Substitutions in a minibinder against an archaeal RNA-processing protein

The target was an RNA-processing protein from a Thermoprotei archaeon.

Target sequence: MEGKLPVPVNPARISVIVGKNGKNKKKIEEGFKIKLEIDSKDSIVYVVPIEGITPFHVMKAKQAIEAISLGFSVEDALLLTDDMMYLEVMDLTDVTRNKKDLERIKARVIGSGGRFKKTIEEMTGTRIVVSEKKIGIIGDYEQVKLARETIEMIISGKSHQTALNHLKIGSRRLKRRRIELWEKWGSI

Starting binder sequence: STEEEILAAELIFVASALISAVKYVKKIKNSGSSEEDRKKLKRYLIFLLRYLFRFKSKIAAKFPGSSLKDEAEKIIDKMIKEVEELLEEN

Computed backbone of the complex, before any changes:
């Protein structure tokens, strides 16, 4: 493994990536077992492999930096140290006609007082950020899939009740799948 | 451009990740595999596959209608096929 992986970031989020006295930078480096090089001028964070680290660790660190850039806390981005967790990014500009439509869709996904977004997070076990043009979702594959599907229903114009019904059905499926995995590990 | 340089760097890096996965498969086959080694390999391959699909989608959004997009997608499609074959074998 050689070379460093460039990660373009929102300039406004560089201070969060670094943190007071480099505290957050150190947490990220230790959590993913990599080094970070910050290019504030061009707003690029380089993920630098260290000896003994696989490309996998570097790719996971990249996802964590992208998550923070989108608006996730460092604590939520550190969830990506778990092999089963990943970041999904939905680009809202692909599905909206103009800025007014974009803001309307974002408001629908968030819901009154942030309640709909919070409901998705709680029922799927995901963490969700709605940024200016994108939605980020952190979770395992099945959790993220359900959260994404629910959000896509809102984007397509379905009612919150229809999306909530989908979410409820999927949440029971997630619970059943966890039991099946437990039975597999427990009996093997 | 800077965006093209970032794309190229990411393509090279993803190719390196695939090469690393292939080397790990060979190591497991040569030394006899444990259940833990197979689970680790499977998780790595699944992560890499998801990364490749997302990367392909990102390129299509950033470079619409360009020959660069077409070339990058061909490379990524070959990597996807390789990862899928590795998953079927292991």
């Amino acid at each position: 493994m050689e070379g460093k992986l460039p990660v373009p970031v929102n300039p406004a989020r560089i201070s969060v990536i670094v943190g007071k006295n480099g505290k957050n930078k150190k947490k990220i480096e230790e959590g993913f077992k990599i080094k970070l090089e910050i290019d504030s001028k061009d707003s690029i964070v380089y993920v630098v492999p260290i000896e003994g680290i696989t490309p996998f660790h570097v790719m996971k660190a990249k996802q964590a930096i992208e998550a923070i850039s989108l608006g996730f806390s460092v604590e939520d981005a550190l969830l990506l140290t778990d092999d089963m967790m990943y970041l999904e990014v939905m680009d809202l500009t692909d599905v909206t006609r103009n800025k007014k439509d974009l803001e309307r869709i974002k408001a629908r996904v968030i819901g009154s007082g942030g309640r709909f977004k919070k409901t998705i997070e709680e029922m799927t076990g995901t963490r969700i950020v709605v940024s200016e043009k994108k939605i980020g979702i952190i979770g395992d594959y099945e959790q993220v899939k359900l959260a994404r599907e629910t959000i896509e229903m809102i984007i397509s114009g379905k009612s919150h009740q229809t999306a909530l019904n989908h979410l409820k059905i999927g949440s029971r499926r997630l619970k059943r799948r966890r039991i099946e995995l437990w039975e597999k590990w427990g009996s093997i | 451009s800077t965006e093209e340089e970032i794309l190229a760097a990411e393509l090279i890096f993803v190719a390196s990740a695939l090469i690393s996965a292939v080397k790990y498969v060979k190591k497991i086959k040569n030394s006899g595999s444990s259940e833990e080694d197979r689970k680790k390999l499977k998780r790595y391959l699944i992560f890499l596959l998801r990364y490749l699909f997302r990367f392909k989608s990102k390129i299509a959004a950033k470079f619409p209608g360009s020959s660069l997009k077409d070339e990058a997608e061909k490379i990524i499609d070959k990597m996807i096929k390789e990862v899928e074959e590795l998953l079927e074998e292991n």

All structures and binding effects here were predictions, drawn from computer models of the interface rather than from measurements.

1. The first step made the substitutions A17G and Y44H. Ala17, on the binder's first helix, had rested on the target's Pro55, and Tyr44, on the second, against the target's Phe56. Predicted affinity was essentially unchanged, so the starting design remained the parent sequence. His44 still met Phe56, while Gly17 only grazed the target, suggesting that Phe56 did not specifically need a tyrosine partner.

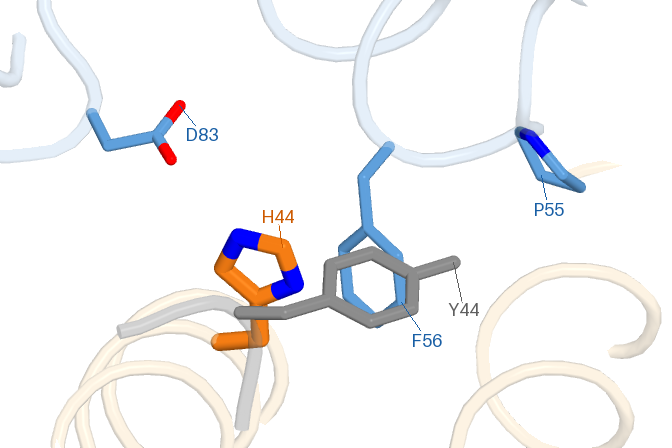
Y44H beside the target's Pro55, Phe56 and Asp83, with the old side chain gray, the new one orange and target residues blue. Only one of the repeated predictions is pictured each time, with dashes for its possible hydrogen bonds; the discussion ignores those that don't recur across predictions.

2. Next came S16M and F47L. Ser16 had hardly reached the target, whereas Phe47 lay against its Phe56, Met59, Lys60 and Gln63. Predicted affinity decreased, and the pair was dropped. Met16 found the target's Pro55, but Leu47 touched only Phe56 and Tyr86. Leucine probably could not span the surface that the ring had covered, although the methionine may have contributed.

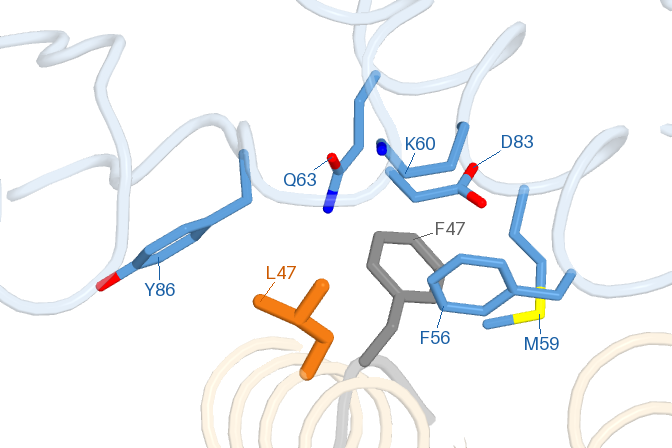
F47L with the target's Phe56, Met59, Lys60, Gln63 and Tyr86.

3. This step combined F13W and I46L. Phe13, on the first helix, had touched the target's Met1, Leu5, Pro55, Val58 and Met59; Ile46, on the second, had no stable partner. Predicted affinity increased, making this the parent sequence. Trp13 kept Leu5, Pro55 and Val58 and reached Pro49 in place of the methionines, while Leu46 made no lasting contact. The broad indole on this hydrophobic patch was the likelier cause, though it was not tested alone.

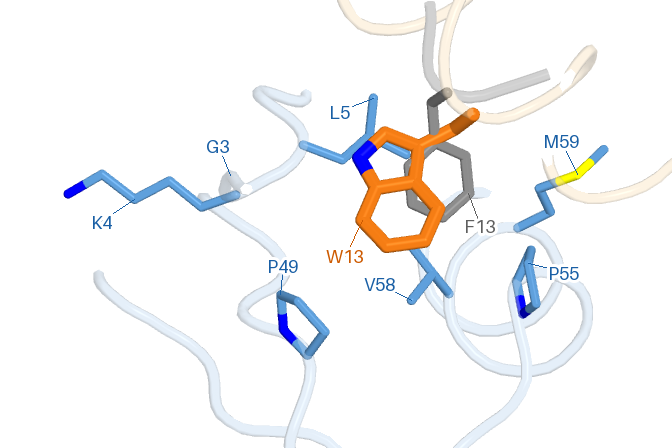
F13W among the target's Leu5, Pro49, Pro55, Val58 and Met59.

4. I6R and W13I followed. Ile6 had sat on the target's Pro6 and Pro8, and Trp13 on the patch around Pro55. The result was a decrease in predicted affinity, and neither was kept. Arg6 retained both prolines, but Ile13 held only Val58 and Met59. A short, branched side chain may have covered the patch poorly, or a charge may have been unwelcome beside the prolines.

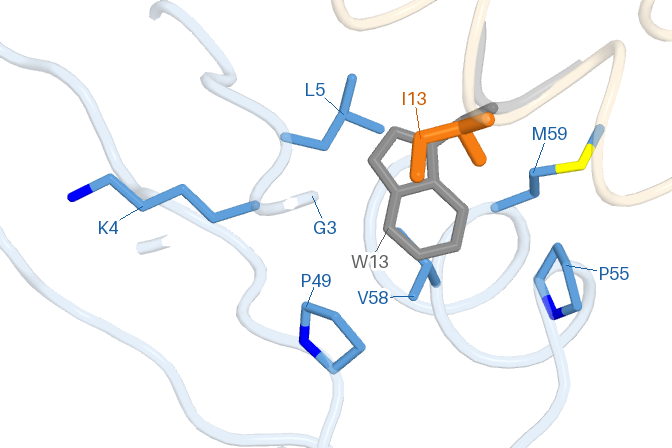
W13I with the target's Leu5, Pro49, Pro55, Val58 and Met59.

5. The parent sequence then received S20R and F47I. Ser20 had touched the target's Pro55, and Phe47 now bridged from the helix carrying Phe56 to Tyr86 on a strand. Predicted affinity decreased sharply, and the variant was discarded. Arg20 merely brushed the target, Ile47 kept only Tyr86, and the binder's Arg50 left Tyr86 and Tyr141. Losing the ring's hold on the target helix probably mattered, perhaps compounded by the bulky arginine at 20.

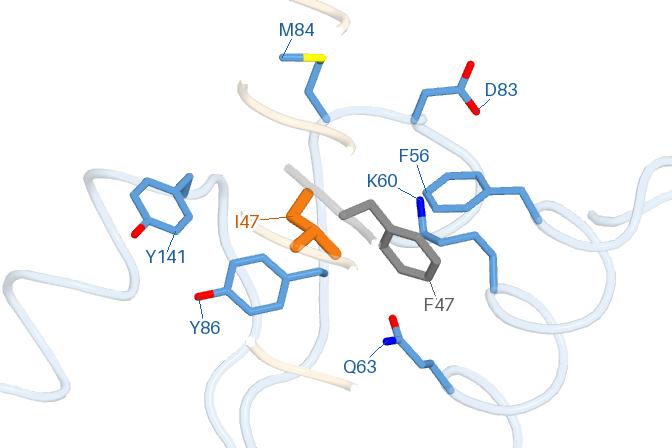
F47I near the target's Phe56, Lys60, Gln63, Tyr86 and Tyr141.

6. S16H was paired with F47D. In the parent sequence, Ser16 lay against the target's Pro55, and Phe47 made the same bridge. A large decrease in predicted affinity ruled out the pair. The complex could not be modelled reliably, so there were no new contacts to interpret. Burying a carboxylate where an aromatic ring had been would be expected to be costly, but His16 could also have played a part.

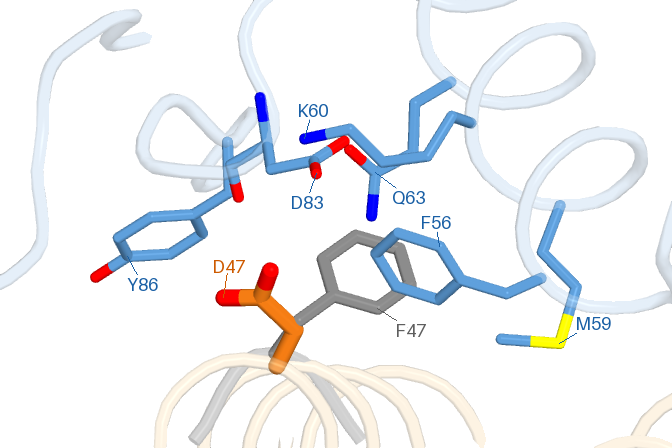
F47D with the target's Phe56, Met59, Lys60, Gln63 and Tyr86.

7. The next substitutions were T2M and R43F. Thr2, at the start of the first helix, had no regular partner; Arg43, on the second, formed a salt bridge with the target's Asp83 and leaned on Met84. Predicted affinity increased, and both entered the parent sequence. Met2 reached the target's Asp42 and Ile44, Phe43 lay against Met84 and Tyr141, and the binder's Arg50 paired with Glu88. Nonpolar packing at 43 may have outweighed the lost salt bridge, though the methionine's share was unknown.

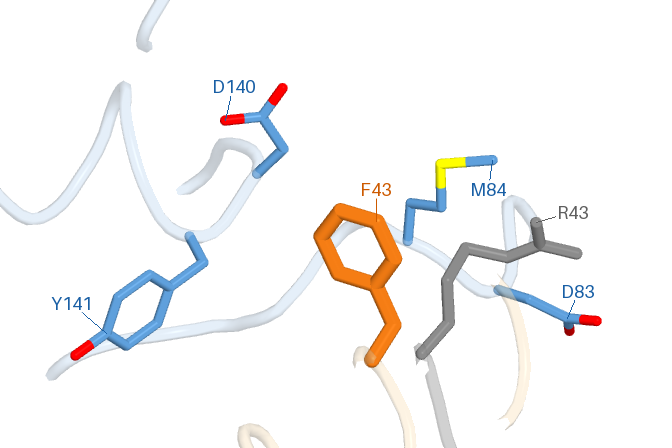
R43F beside the target's Asp83, Met84, Asp140 and Tyr141.

8. W13L and A21L were tried together. Trp13 had covered the target's Gly3, Leu5, Pro49, Pro55 and Val58, and Ala21, farther along the first helix, touched Phe56. Predicted affinity held about level, and the parent sequence stood. Leu13 contacted Leu5, Pro55, Val58 and Met59, and Leu21 stayed on Phe56. Unlike isoleucine, leucine preserved the reach to Leu5 and Pro55, which may have mattered more than aromaticity, unless Leu21 masked a loss.

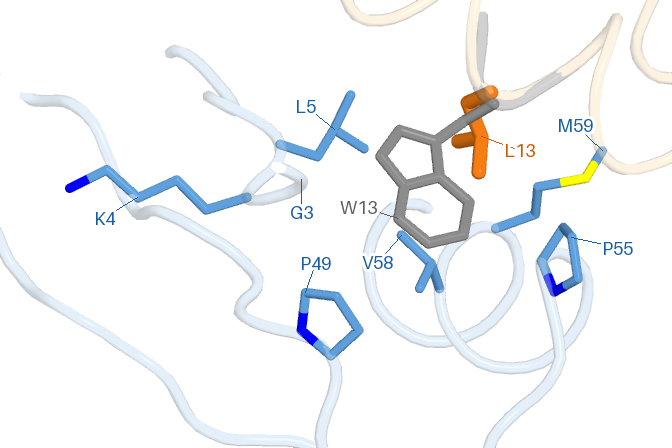
W13L among the target's Gly3, Leu5, Pro49, Pro55, Val58 and Met59.

9. This step introduced A9I and Y44Q. Ala9, on the first helix, had touched the target's Pro6, and Tyr44 its Phe56 and Asp83. An increase in predicted affinity made this the parent sequence. Ile9 spanned Leu5 and Pro6, Gln44 kept Phe56, and the binder's Ile12 and Trp13 both picked up the target's Met1. Fuller hydrophobic cover of the target's N-terminal stretch was a plausible reason, although the glutamine may also have helped.

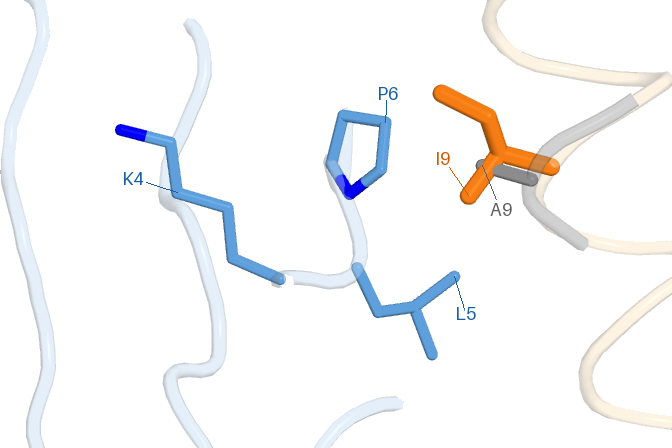
A9I against the target's Lys4, Leu5 and Pro6.

10. Then came I6V and E35Y. Ile6 had rested on the target's Pro6 and Pro8, while Glu35, on the second helix, paired with its Lys184 and lay against Trp185. There was no appreciable change in predicted affinity, and neither was adopted. Val6 kept both prolines, and Tyr35 kept Trp185 without the salt bridge. Apparently a smaller aliphatic group sufficed at 6, and the ion pair was dispensable.

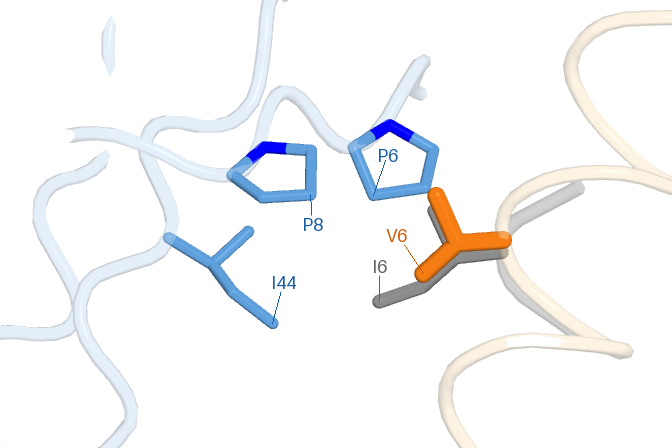
I6V with the target's Pro6, Pro8 and Ile44.

11. M2K was combined with E35D. Met2 by now only skimmed the target's Asp42 and Ile44, and Glu35 still met Lys184 and Trp185. Predicted affinity stayed much the same, as did the parent sequence. Lys2 lightly brushed the target's Ile44 and Tyr46, and the shorter Asp35 had no lasting contact. Both positions therefore seemed peripheral.

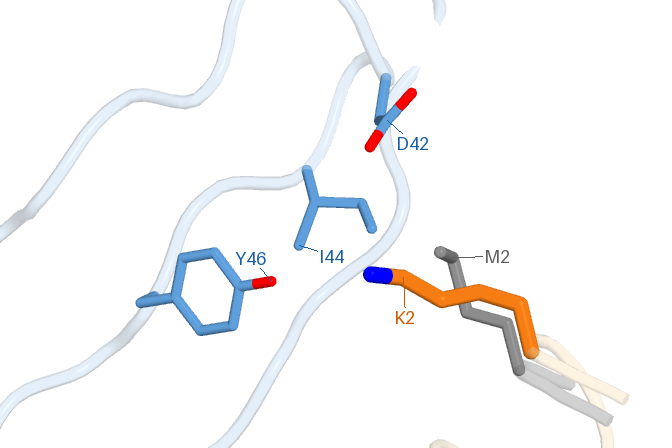
M2K near the target's Asp42, Ile44 and Tyr46.

12. Q44E and R50N both altered the second helix. Gln44 had touched the target's Phe56; Arg50 lay along Tyr86 and Tyr141 and formed a salt bridge with Glu88, close to the like-charged Arg148. Predicted affinity decreased, and the pair was set aside. Glu44 stayed on Phe56, while Asn50 kept Tyr86 and hydrogen-bonded to Glu88 but lost Tyr141. Reduced cover of the tyrosines, or a negative charge beside Phe56, could have been responsible.

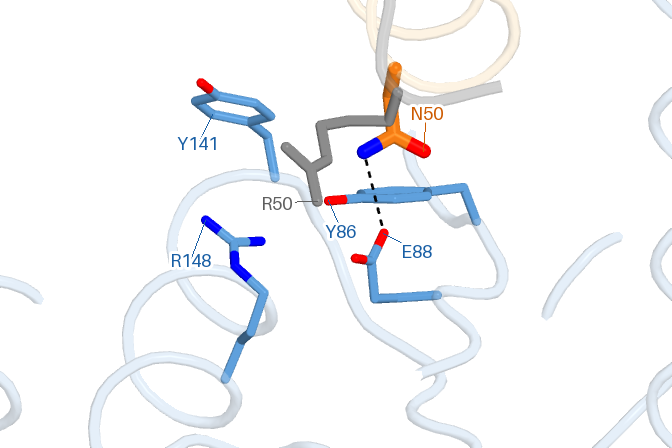
R50N with the target's Tyr86, Glu88, Tyr141 and Arg148.

13. The neighboring substitutions K39A and K40Y came next. These second-helix lysines had only grazed the target, Lys39 at Met84 and Leu181, and Lys40 at Asp83 and Met84. Predicted affinity hardly moved, so the parent sequence was retained. Ala39 remained marginal, Tyr40 settled against Phe56 and Asp83, and the binder's Ile12 lost the target's Met1. The contacts did not make clear why the added ring brought no benefit.

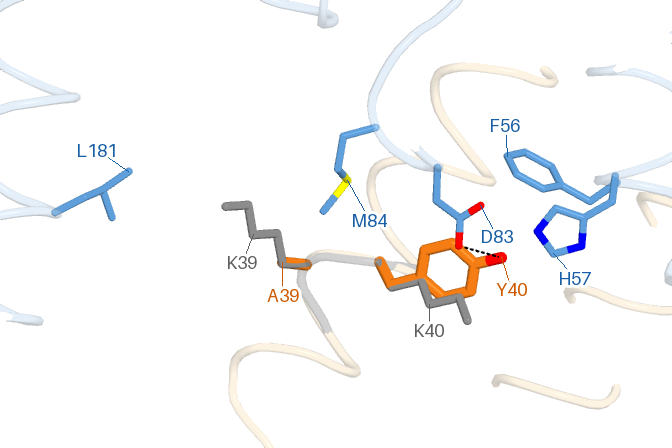
K40Y and K39A near the target's Phe56, Asp83, Met84 and Leu181.

14. F43Y accompanied R50L. Phe43 had contacted the target's Met84 and Tyr141, and Arg50 its Tyr86, Tyr141 and Glu88. With predicted affinity about equal, neither was carried forward. Tyr43 shifted to Asp83 and Met84, and Leu50 kept both tyrosines without a salt bridge. Set beside the asparagine variant, this suggested that covering the rings mattered more than charge at 50, though leaving Arg148 without a like-charged neighbor may have offset the lost ion pair.

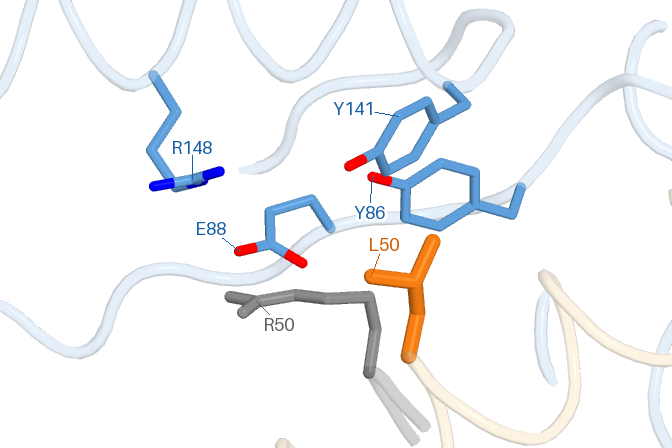
R50L with the target's Tyr86, Glu88, Tyr141 and Arg148.

15. This step made L46F and F47S. Leu46 had come to rest on the target's Tyr141, while Phe47 still stretched from Phe56 to Tyr86. Predicted affinity decreased, and both were rejected. Phe46 kept Tyr141, but Ser47 touched only Tyr86. A small polar side chain probably left the target helix uncovered, and the ring next door did not replace those contacts.

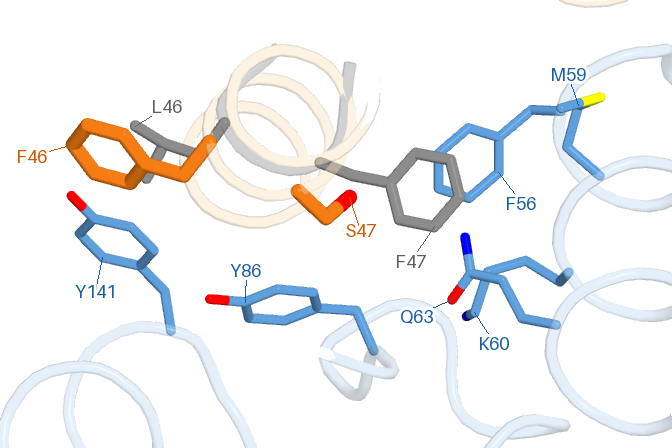
F47S and L46F with the target's Phe56, Met59, Gln63, Tyr86 and Tyr141.

16. M2R was joined with F47Y. Met2 had been in faint contact with the target's Asp42 and Ile44, and Phe47 packed against Phe56, Met59, Lys60, Gln63 and Tyr86. Here predicted affinity decreased, leaving the parent sequence in place. Tyr47 kept all those partners and added hydrogen bonds to Gln63 and the Met59 backbone, Arg2 hydrogen-bonded to the target's Tyr46, and the binder's Tyr51 lost its packing on Lys62. These contacts did not readily explain the outcome. Since lysine had been tolerated at 2, the cost of burying the hydroxyl at 47 was one possibility.

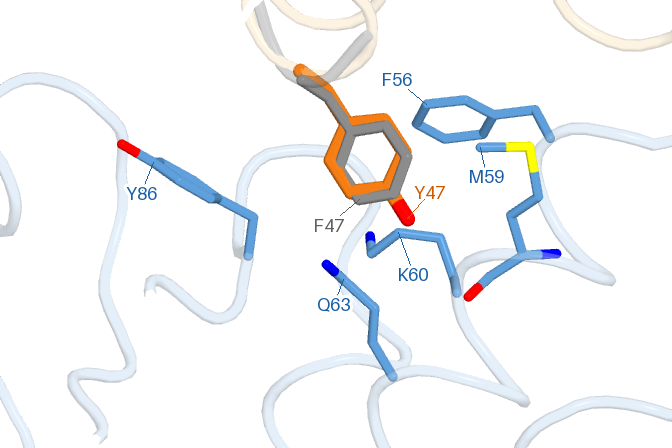
F47Y with the target's Phe56, Met59, Lys60, Gln63 and Tyr86.

The best design overall came from step 9 and carried T2M, A9I, F13W, R43F, Y44Q and I46L. Its interface was modelled with confidence, and its predicted affinity was far higher than that of the starting design.

Final binder sequence: SMEEEILAIELIWVASALISAVKYVKKIKNSGSSEEDRKKLKFQLLFLLRYLFRFKSKIAAKFPGSSLKDEAEKIIDKMIKEVEELLEEN

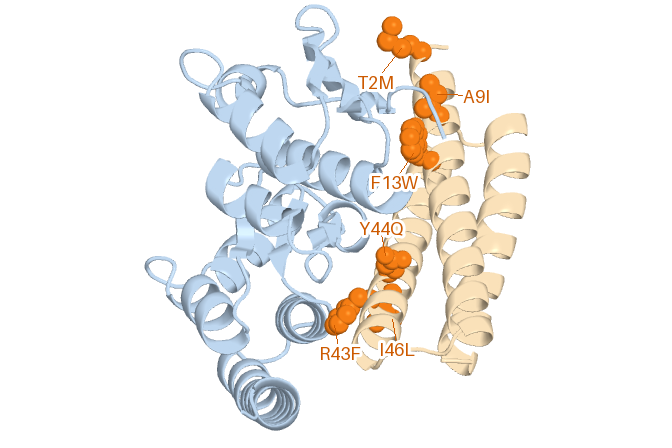
The final complex, with the target pale blue, the binder pale orange and side chains that differ from the start as orange spheres.

On the binder's first helix, the predictions favored hydrophobic cover: isoleucine or valine at 6 over the target's Pro6 and Pro8, isoleucine at 9 over Leu5 and Pro6, and tryptophan, or possibly leucine, at 13 reaching Leu5, Pro55 and Val58.

On the second helix, they favored Phe47 above all, bridging the target's Phe56 helix and Tyr86. Around it they favored an aromatic ring at 43 against Met84, a neutral residue such as glutamine at 44 beside Phe56, and arginine or leucine at 50 across Tyr86 and Tyr141. The binder's Glu10 and Tyr51 both engaged the target's Lys62 but were never varied, while positions 2, 35, 39 and 40 appeared permissive.

Because substitutions always came in pairs, each preference remained an inference. The predictions argued most consistently against replacing Phe47, even with tyrosine, and more tentatively against isoleucine at 13, arginine at 6 or 20, glutamate at 44 and asparagine at 50. Overall, they favored well-fitted nonpolar packing over added hydrogen bonds or salt bridges.